Interviewer: The target is bis(5'-nucleosyl)-tetraphosphatase [asymmetrical] from a Thermoproteota archaeon.

Target sequence: MIEERSAGAIIFKIENKKPYYLLLKGKYKSEYWEFPKGLIEKDEEPKQTALREIKEETGLEDIEIIDGYNEKVTYFYKKGSEVVHKEVILLLAKAKNENVKISYEHANYKWADFEEARKLLRENLRRALEKAHEFILERFLTQRNLLDFSAPSGI

Starting minibinder: QEEEEEEELVVELDLDEIKNAKAKEEFLEIVAVMMMEWPDDVSSPDAQRELQAKLRELFEKFVAENNQ

Co-folded model of the target and the binder:
């Protein structure tokens, strides 16, 4: 059994107090979407891999890695006559720029809200998204954080 | 020509849910055998979903039995 290690990121933006997630779709028959990711190269840390692969796959360079989120997803796939055990380390990244230029390797991209993204992702990625969504709501969109902007009538 | 990574018969399992190292190795062998013995000539989207569902069910039972 072959071992593979990849790193990538759940990339989000916030519009009108709502998070949207960048999903990529491969060119082949999978009905599922995924996050930007790629193989960890020798002597790379996962953060370095994630930033490199985000740029290569989406053209986005103005990305802020958000501390406090780190998820590992694992799966198996068949590659010719071999079974691969794959680990993907997913970080959380905030996009400042929405101008995606997908690589040749992908057929499409979209910015999806939480409910749409949940439907398009396989279970492991969906679970990682759900944790990221809760993290984003709590850190960036909690009622306490919104009240720090002083409600018009109450302050 | 840059080719997309072709991932066939994807089975989504988080083996870190199996805390016992020996049990983890035993389950890895099951996964390898089932995936390699899965019929290639019936590799439709429905067959892939069936393989994934079957292995996931076995995995969840295995986790429940080996983490108690």
């Amino acid at each position: 059994m072959i071992e593979e290690r990849s790193a990538g990121a759940i990339i989000f933006k916030i519009e009108n107090k709502k998070p949207y997630y960048l999903l990529l779709k491969g060119k082949y028959k999978s009905e599922y979407w995924e996050f930007p990711k790629g193989l960890i190269e020798k002597d790379e840390e996962p953060k370095q891999t994630a930033l490199r692969e985000i740029k290569e796959e989406t053209g986005l360079e103005d990305i802020e890695i958000i501390d406090g989120y780190n998820e590992k997803v694992t799966y198996f796939y068949k590659k010719g006559s071999e079974v691969v055990h794959k680990e993907v380390i997913l970080l959380l990244a905030k996009a400042k720029n929405e101008n995606v230029k997908i690589s040749y390797e992908h057929a499409n991209y979209k910015w999806a809200d939480f409910e749409e993204a949940r439907k398009l992702l396989r279970e492991n990625l969906r679970r990682a998204l759900e944790k990221a969504h809760e993290f984003i709501l709590e850190r960036f969109l909690t009622q306490r954080n919104l009240l720090d902007f002083s409600a018009p009538s109450g302050i | 020509q840059e080719e997309e990574e072709e991932e066939e018969l994807v089975v989504e399992l988080d083996l870190d849910e199996i805390k016992n190292a020996k049990a983890k190795e035993e389950f890895l062998e099951i996964v390898a055998v089932m995936m390699m013995e899965w019929p290639d000539d019936v590799s439709s989207p429905d067959a892939q979903r069936e393989l994934q569902a079957k292995l996931r069910e076995l995995f969840e039972k295995f986790v429940a039995e080996n983490n108690q």

Designer: Every structure and effect here comes from comparing computed models, not from measurement.

Interviewer: The first step is E5Q, at a binder loop residue with no lasting target contact. What does it do to binding?

Designer: Predicted binding is essentially unchanged. The glutamine only grazes target K79, so the starting design remains the incumbent.

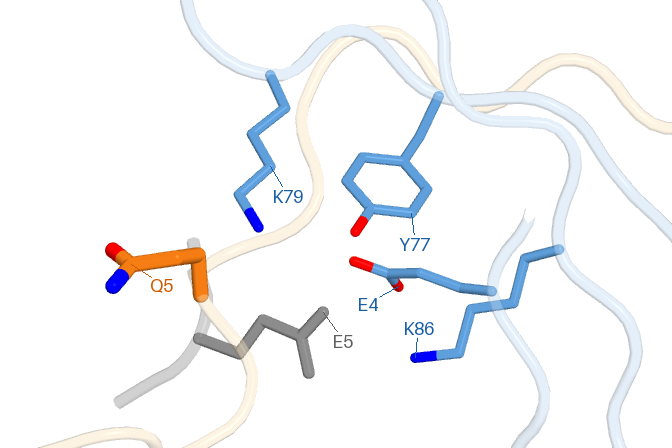
E5Q near target Y77, K79 and K86, with the old side chain gray, the new one orange and target residues blue. The close-ups each come from a single predicted structure, whose polar contacts are dashed; the text counts only contacts that most of the models share.

Interviewer: Next come Q1N, M36L and W38V. Binder Q1 is free, M36 in the first helix rests on target K78, S81, E82 and V83, and loop residue W38 brushes K78. Is this a weaker or stronger partner?

Designer: Stronger, the model suggests, and it becomes the incumbent. N1 stays free, L36 covers target S81, E82 and V83, and V38's backbone hydrogen-bonds to K78. A smaller side chain may let that loop settle closer, but no mutation is isolated.

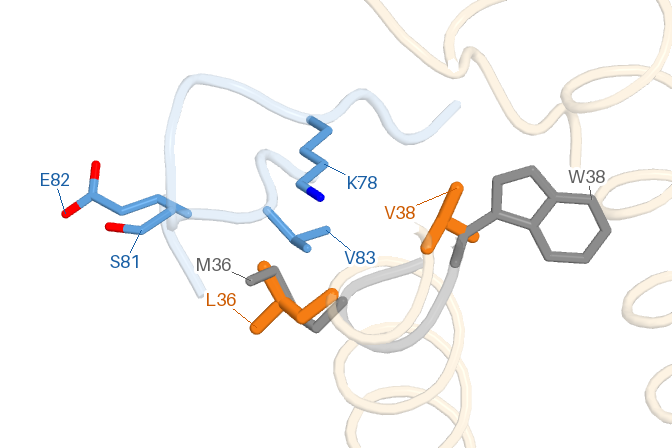
M36L and W38V beside target K78, S81, E82 and V83.

Interviewer: Evaluate E6M, where the binder's loop glutamate lies against target Y28: better, worse or equivalent?

Designer: Equivalent in the prediction, so it is dropped. Methionine lies against the same ring, and its greater hydrophobicity apparently adds little.

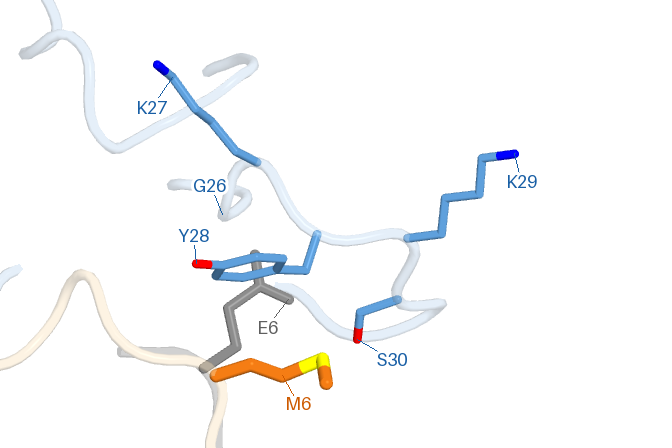
E6M beside target K27, Y28 and K29.

Interviewer: Binder L28, in the first helix, touches target M1 and F76. What consequence does L28K have?

Designer: Binding is predicted to strengthen, and K28 is carried forward. It keeps both contacts, reaches target H85 and forms a salt bridge with target E3. Lysine probably suits this spot because its hydrocarbon stem can pack while its charged tip reaches the acid.

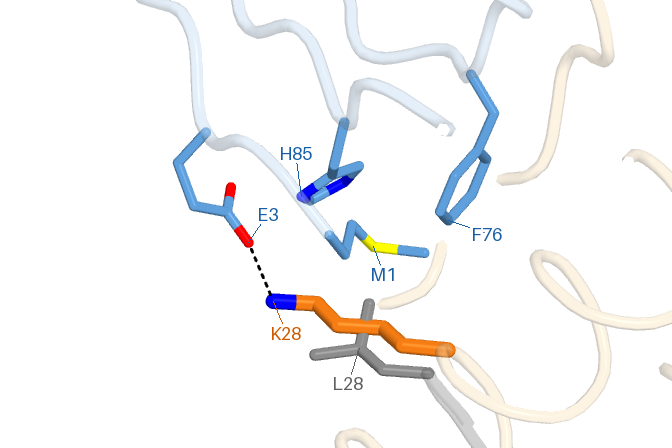
L28K with target M1, E3, F76 and H85.

Interviewer: Now E3F, E12L and L15Y, all in the binder's opening loop. E3 grazes target K79, E12 lies on R122 and N124 near the like-charged E123, and L15 touches F76. Weaker or stronger?

Designer: Weaker, by prediction, so the incumbent stays. F3 meets target Y28, L12 trades R122 for Y75, and Y15 adds H85. Losing R122 or crowding the F76 patch could be responsible, but the mutations cannot be separated.

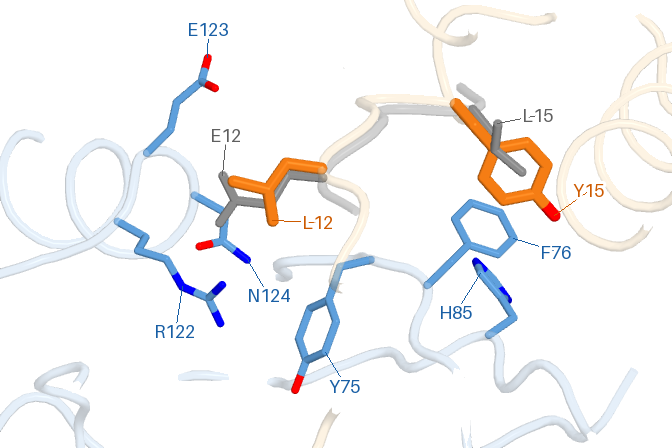
E12L and L15Y with target Y75, F76, H85, R122 and N124.

Interviewer: Binder E8 pairs backbone to backbone with target K78. How do you rate E8P?

Designer: Computed as equivalent, and not kept. Proline, which has no amide hydrogen to donate, leans on target Y28. Binder L9 takes over the K78 pairing, while E7 swaps target Y75 for S30. The loop seems able to rearrange and compensate.

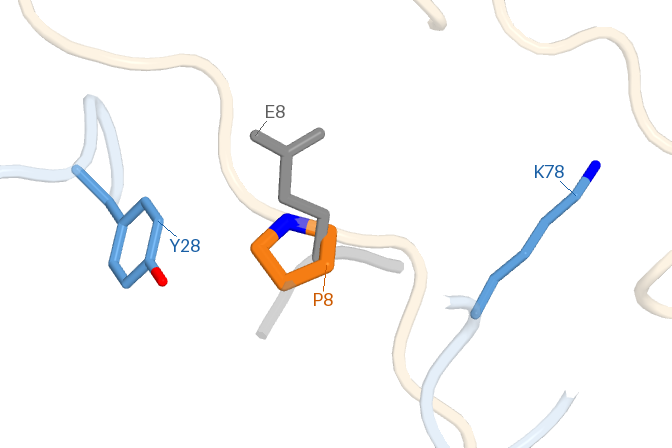
E8P with target Y28 and K78.

Interviewer: Take N1L, E5D, E7R and Q48N. Binder N1 grazes target E57 and E105, and E5 touches Y28 and E105. E7 contacts Y28, Y75 and Y77 and salt-bridges K86, though target E4 and E34 are close. Q48, in the second helix, brushes R122. What happens to binding?

Designer: No real change is predicted, so none is kept. R7 retains only target Y77, D5 makes glancing contacts and N48 makes none. Meanwhile L1 settles on target E34, E57 and H106, and binder E2 gains hydrogen bonds, perhaps offsetting the losses.

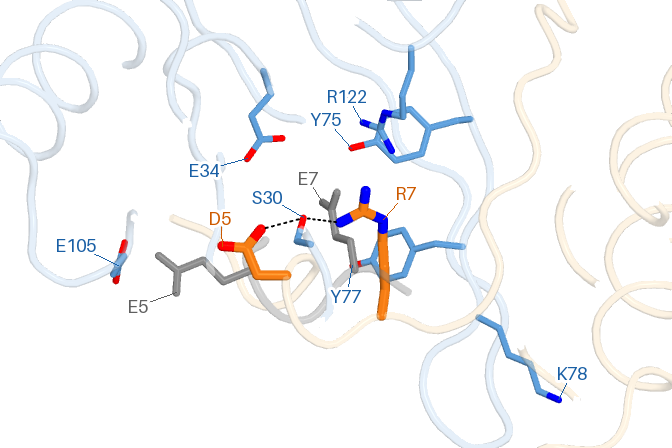
E7R and E5D near target E34, Y75, Y77 and E105.

Interviewer: Binder loop residue L13 only skims target T74 and F76. Is L13A a weaker or stronger partner?

Designer: Weaker, according to the model, and it is discarded. A13's backbone hydrogen-bonds to target T74 and binder E12 gains a salt bridge with R122, so the contacts do not explain the loss. Perhaps leucine's bulk helps hold the loop in shape.

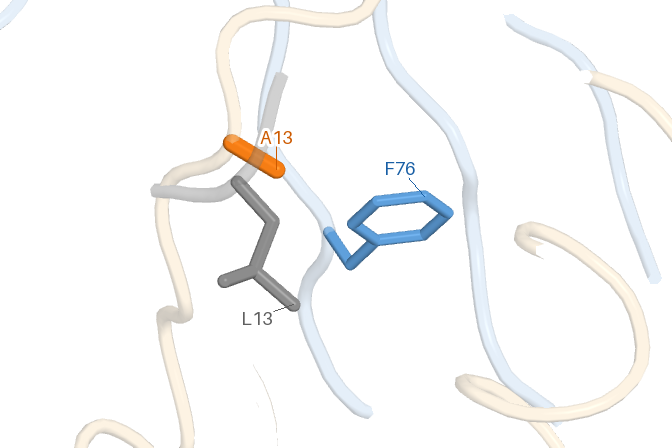
L13A beside target F76.

Interviewer: Evaluate E5T, E7K and V10A. Binder E5 and E7 have the contacts just described, and loop residue V10 rests on target Y75 and R122.

Designer: A worse binder in the prediction, so the incumbent holds. The pose shifts, T5 loses contact, and K7 and A10 touch only target Y77. Giving up both Y75 contacts and the K86 salt bridge is a plausible cause.

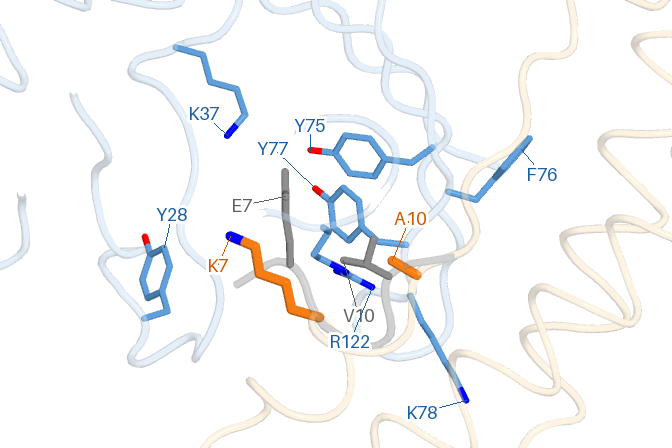
E7K and V10A with target Y75, Y77 and R122.

Interviewer: What follows from E6Q, at the binder glutamate lying against target Y28?

Designer: Modelled binding stays about the same, and the mutation is left behind. Q6 leaves Y28 and just brushes target Y77, suggesting the Y28 contact is dispensable.

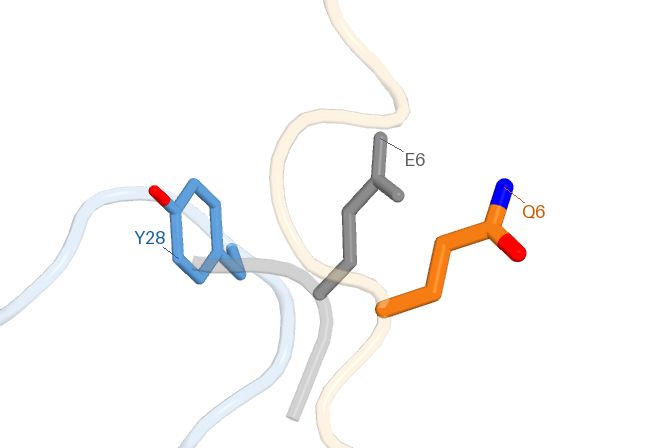
E6Q near target Y28.

Interviewer: Consider E6M, E12F and R56K. Binder E6 touches target Y28, E12 lies on R122 and N124, and R56 in the second helix grazes E123. Weaker or stronger?

Designer: Apparently neither, in the models, so the incumbent stays. M6 keeps target Y28, F12 spreads over V73, Y75, R122 and N124, and K56 salt-bridges E123. Extra contacts need not help, though position 12 evidently can accommodate a hydrophobic residue.

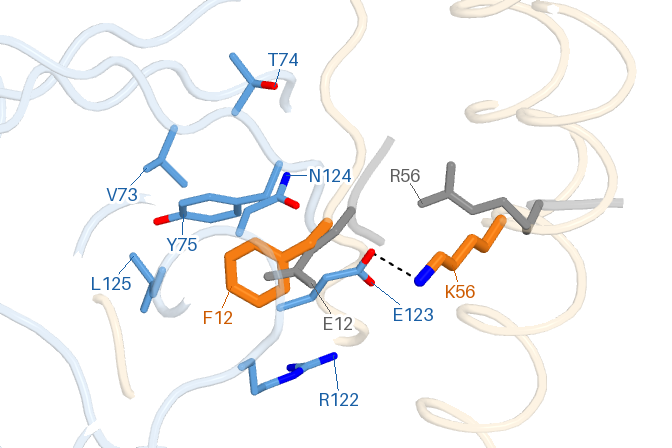
E12F and R56K with target V73, Y75, R122, E123 and N124.

Interviewer: Judge E5Q, V10A and D16M. Binder E5 touches target Y28 and E105, V10 rests on Y75 and R122, and loop residue D16 salt-bridges K72.

Designer: Predicted to be worse, and rejected. Q5 and M16 hold nothing, and A10 makes only faint contacts. E5Q was neutral alone in the starting design, so suspicion falls on the lost valine packing or the K72 salt bridge. Both variants with V10A fare worse, though neither isolates it.

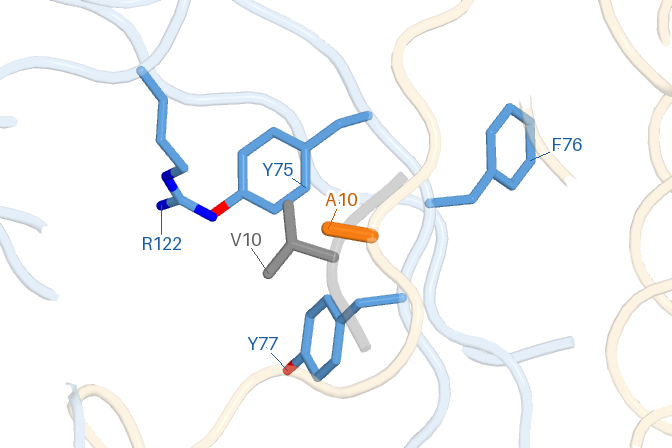
V10A with target Y75, F76, Y77 and R122.

Interviewer: What do E6G, V31I and V42E do to binding? Binder E6 touches target Y28, V31 in the first helix meets F76, and loop residue V42 is free.

Designer: Binding is expected to become stronger, and all three join the incumbent. G6 and E42 have no steady contacts, I31 stays on target F76, and binder E12 gains a salt bridge with R122. Isoleucine may fill the space better, or glycine may relax the loop; the credit is unresolved.

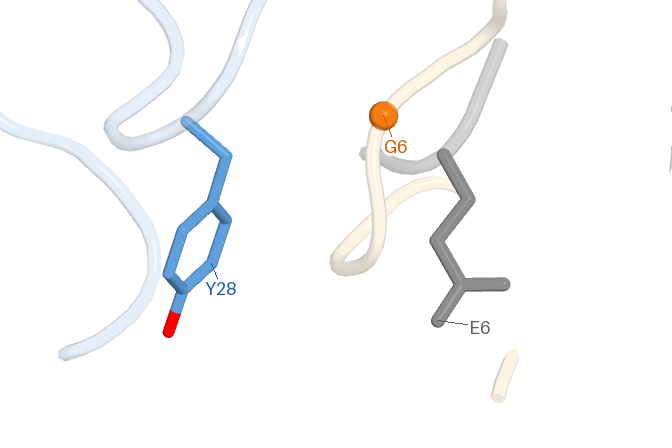
E6G near target Y28.

Interviewer: Then E2P, E7P and A32E. Binder E2 is free, E7 holds target Y75, Y77 and K86, and A32 in the first helix sits on V83. Is that partner weaker or stronger?

Designer: It is modelled as weaker and set aside. P2 stays free and E32 adds target M1, but P7 keeps only Y77 and binder E12 loses R122. Lost polar contacts may contribute, although the variant with E7R got by without those at position 7. A stiffer loop or a charge against V83 could also hurt.

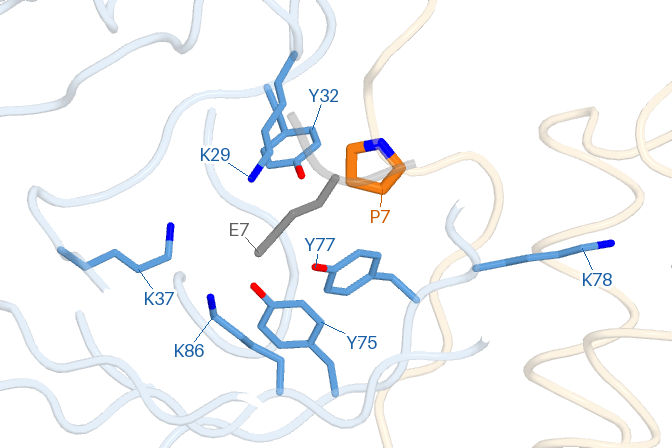
E7P with target Y75, Y77 and K86.

Interviewer: Assess E2I, E3S, E4P and E8Q. The first three binder residues have no steady contacts, while E8 salt-bridges target K29 and pairs with K78's backbone.

Designer: Equivalent by prediction, so none is adopted. I2 and S3 graze target E57 and E105, P4 is free, and Q8 keeps the backbone pairing. The salt bridges to target K29 and R122 vanish at no evident net cost.

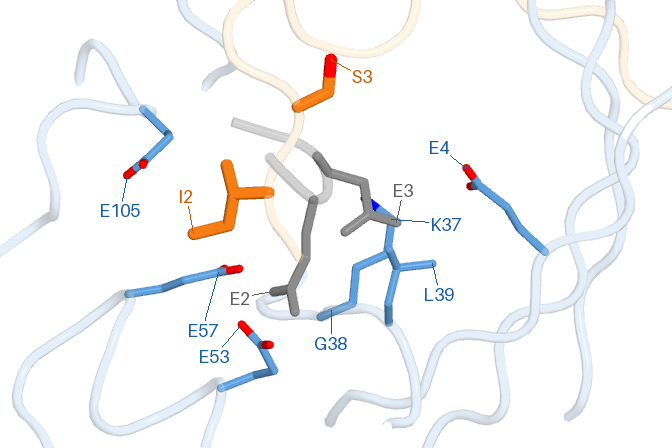
E2I and E3S near target E53, E57 and E105.

Interviewer: What is the effect of E5S, L13I, L15V and Q48E? Binder E5 brushes target Y28, L13's backbone hydrogen-bonds to T74, L15 touches F76, and Q48 grazes R122.

Designer: Predicted binding strengthens, and all four are kept. S5 still brushes target Y28, I13 skims T74 and F76, and V15 stays on F76. E48 forms a salt bridge with R122, which binder E12 gives up. That new pairing may help, as may beta-branched residues, which favor an extended backbone, but none is tested alone.

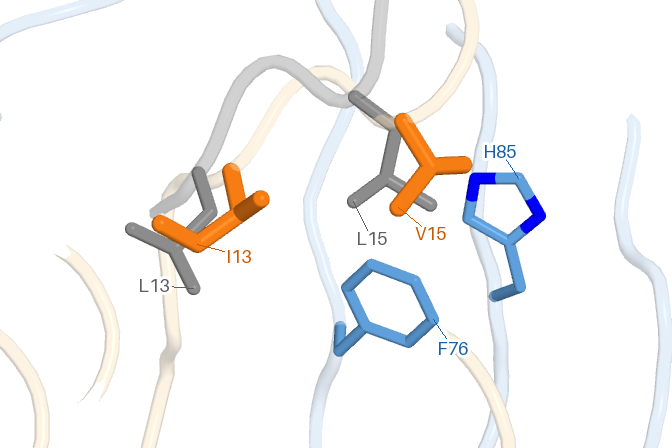
L15V and L13I with target F76 and H85.

Interviewer: Which design is best overall?

Designer: That last one, predicted to bind far better than the start, with a confidently modelled interface: NEEESGEELVVEIDVDEIKNAKAKEEFKEIIAVMMLEVPDDESSPDAERELQAKLRELFEKFVAENNQ

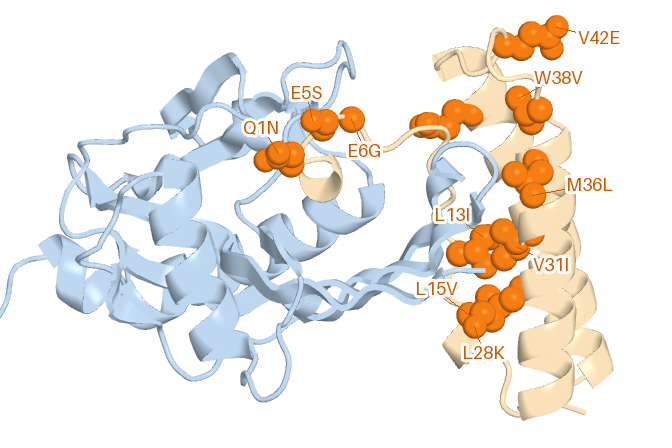
The final complex, with the target pale blue, the binder pale orange and side chains that differ from the start as orange spheres.

Interviewer: What does this target want from a binder?

Designer: The predictions favor an extended segment along the target's strand, with the backbones of binder positions 8 and 11 pairing with target K78 and F76. They favor aliphatic side chains at binder 15, 31, 32, 35 and 36 over target F76 and V83, valine at 10 against Y75 and R122, and leucine or isoleucine at 13.

Around that core, they favor complementary charges. Lysine at binder 28, facing target E3, is the only gain traced to a single mutation. Acids at binder 7, 16, 40 and 48 face target K86, K72, K78 and R122, although their individual worth is untested.

They argue against alanine at binder 13 and, less certainly, against alanine at 10, proline at 7 and tyrosine at 15. Adding contacts through the binder's first six residues shows little predicted return.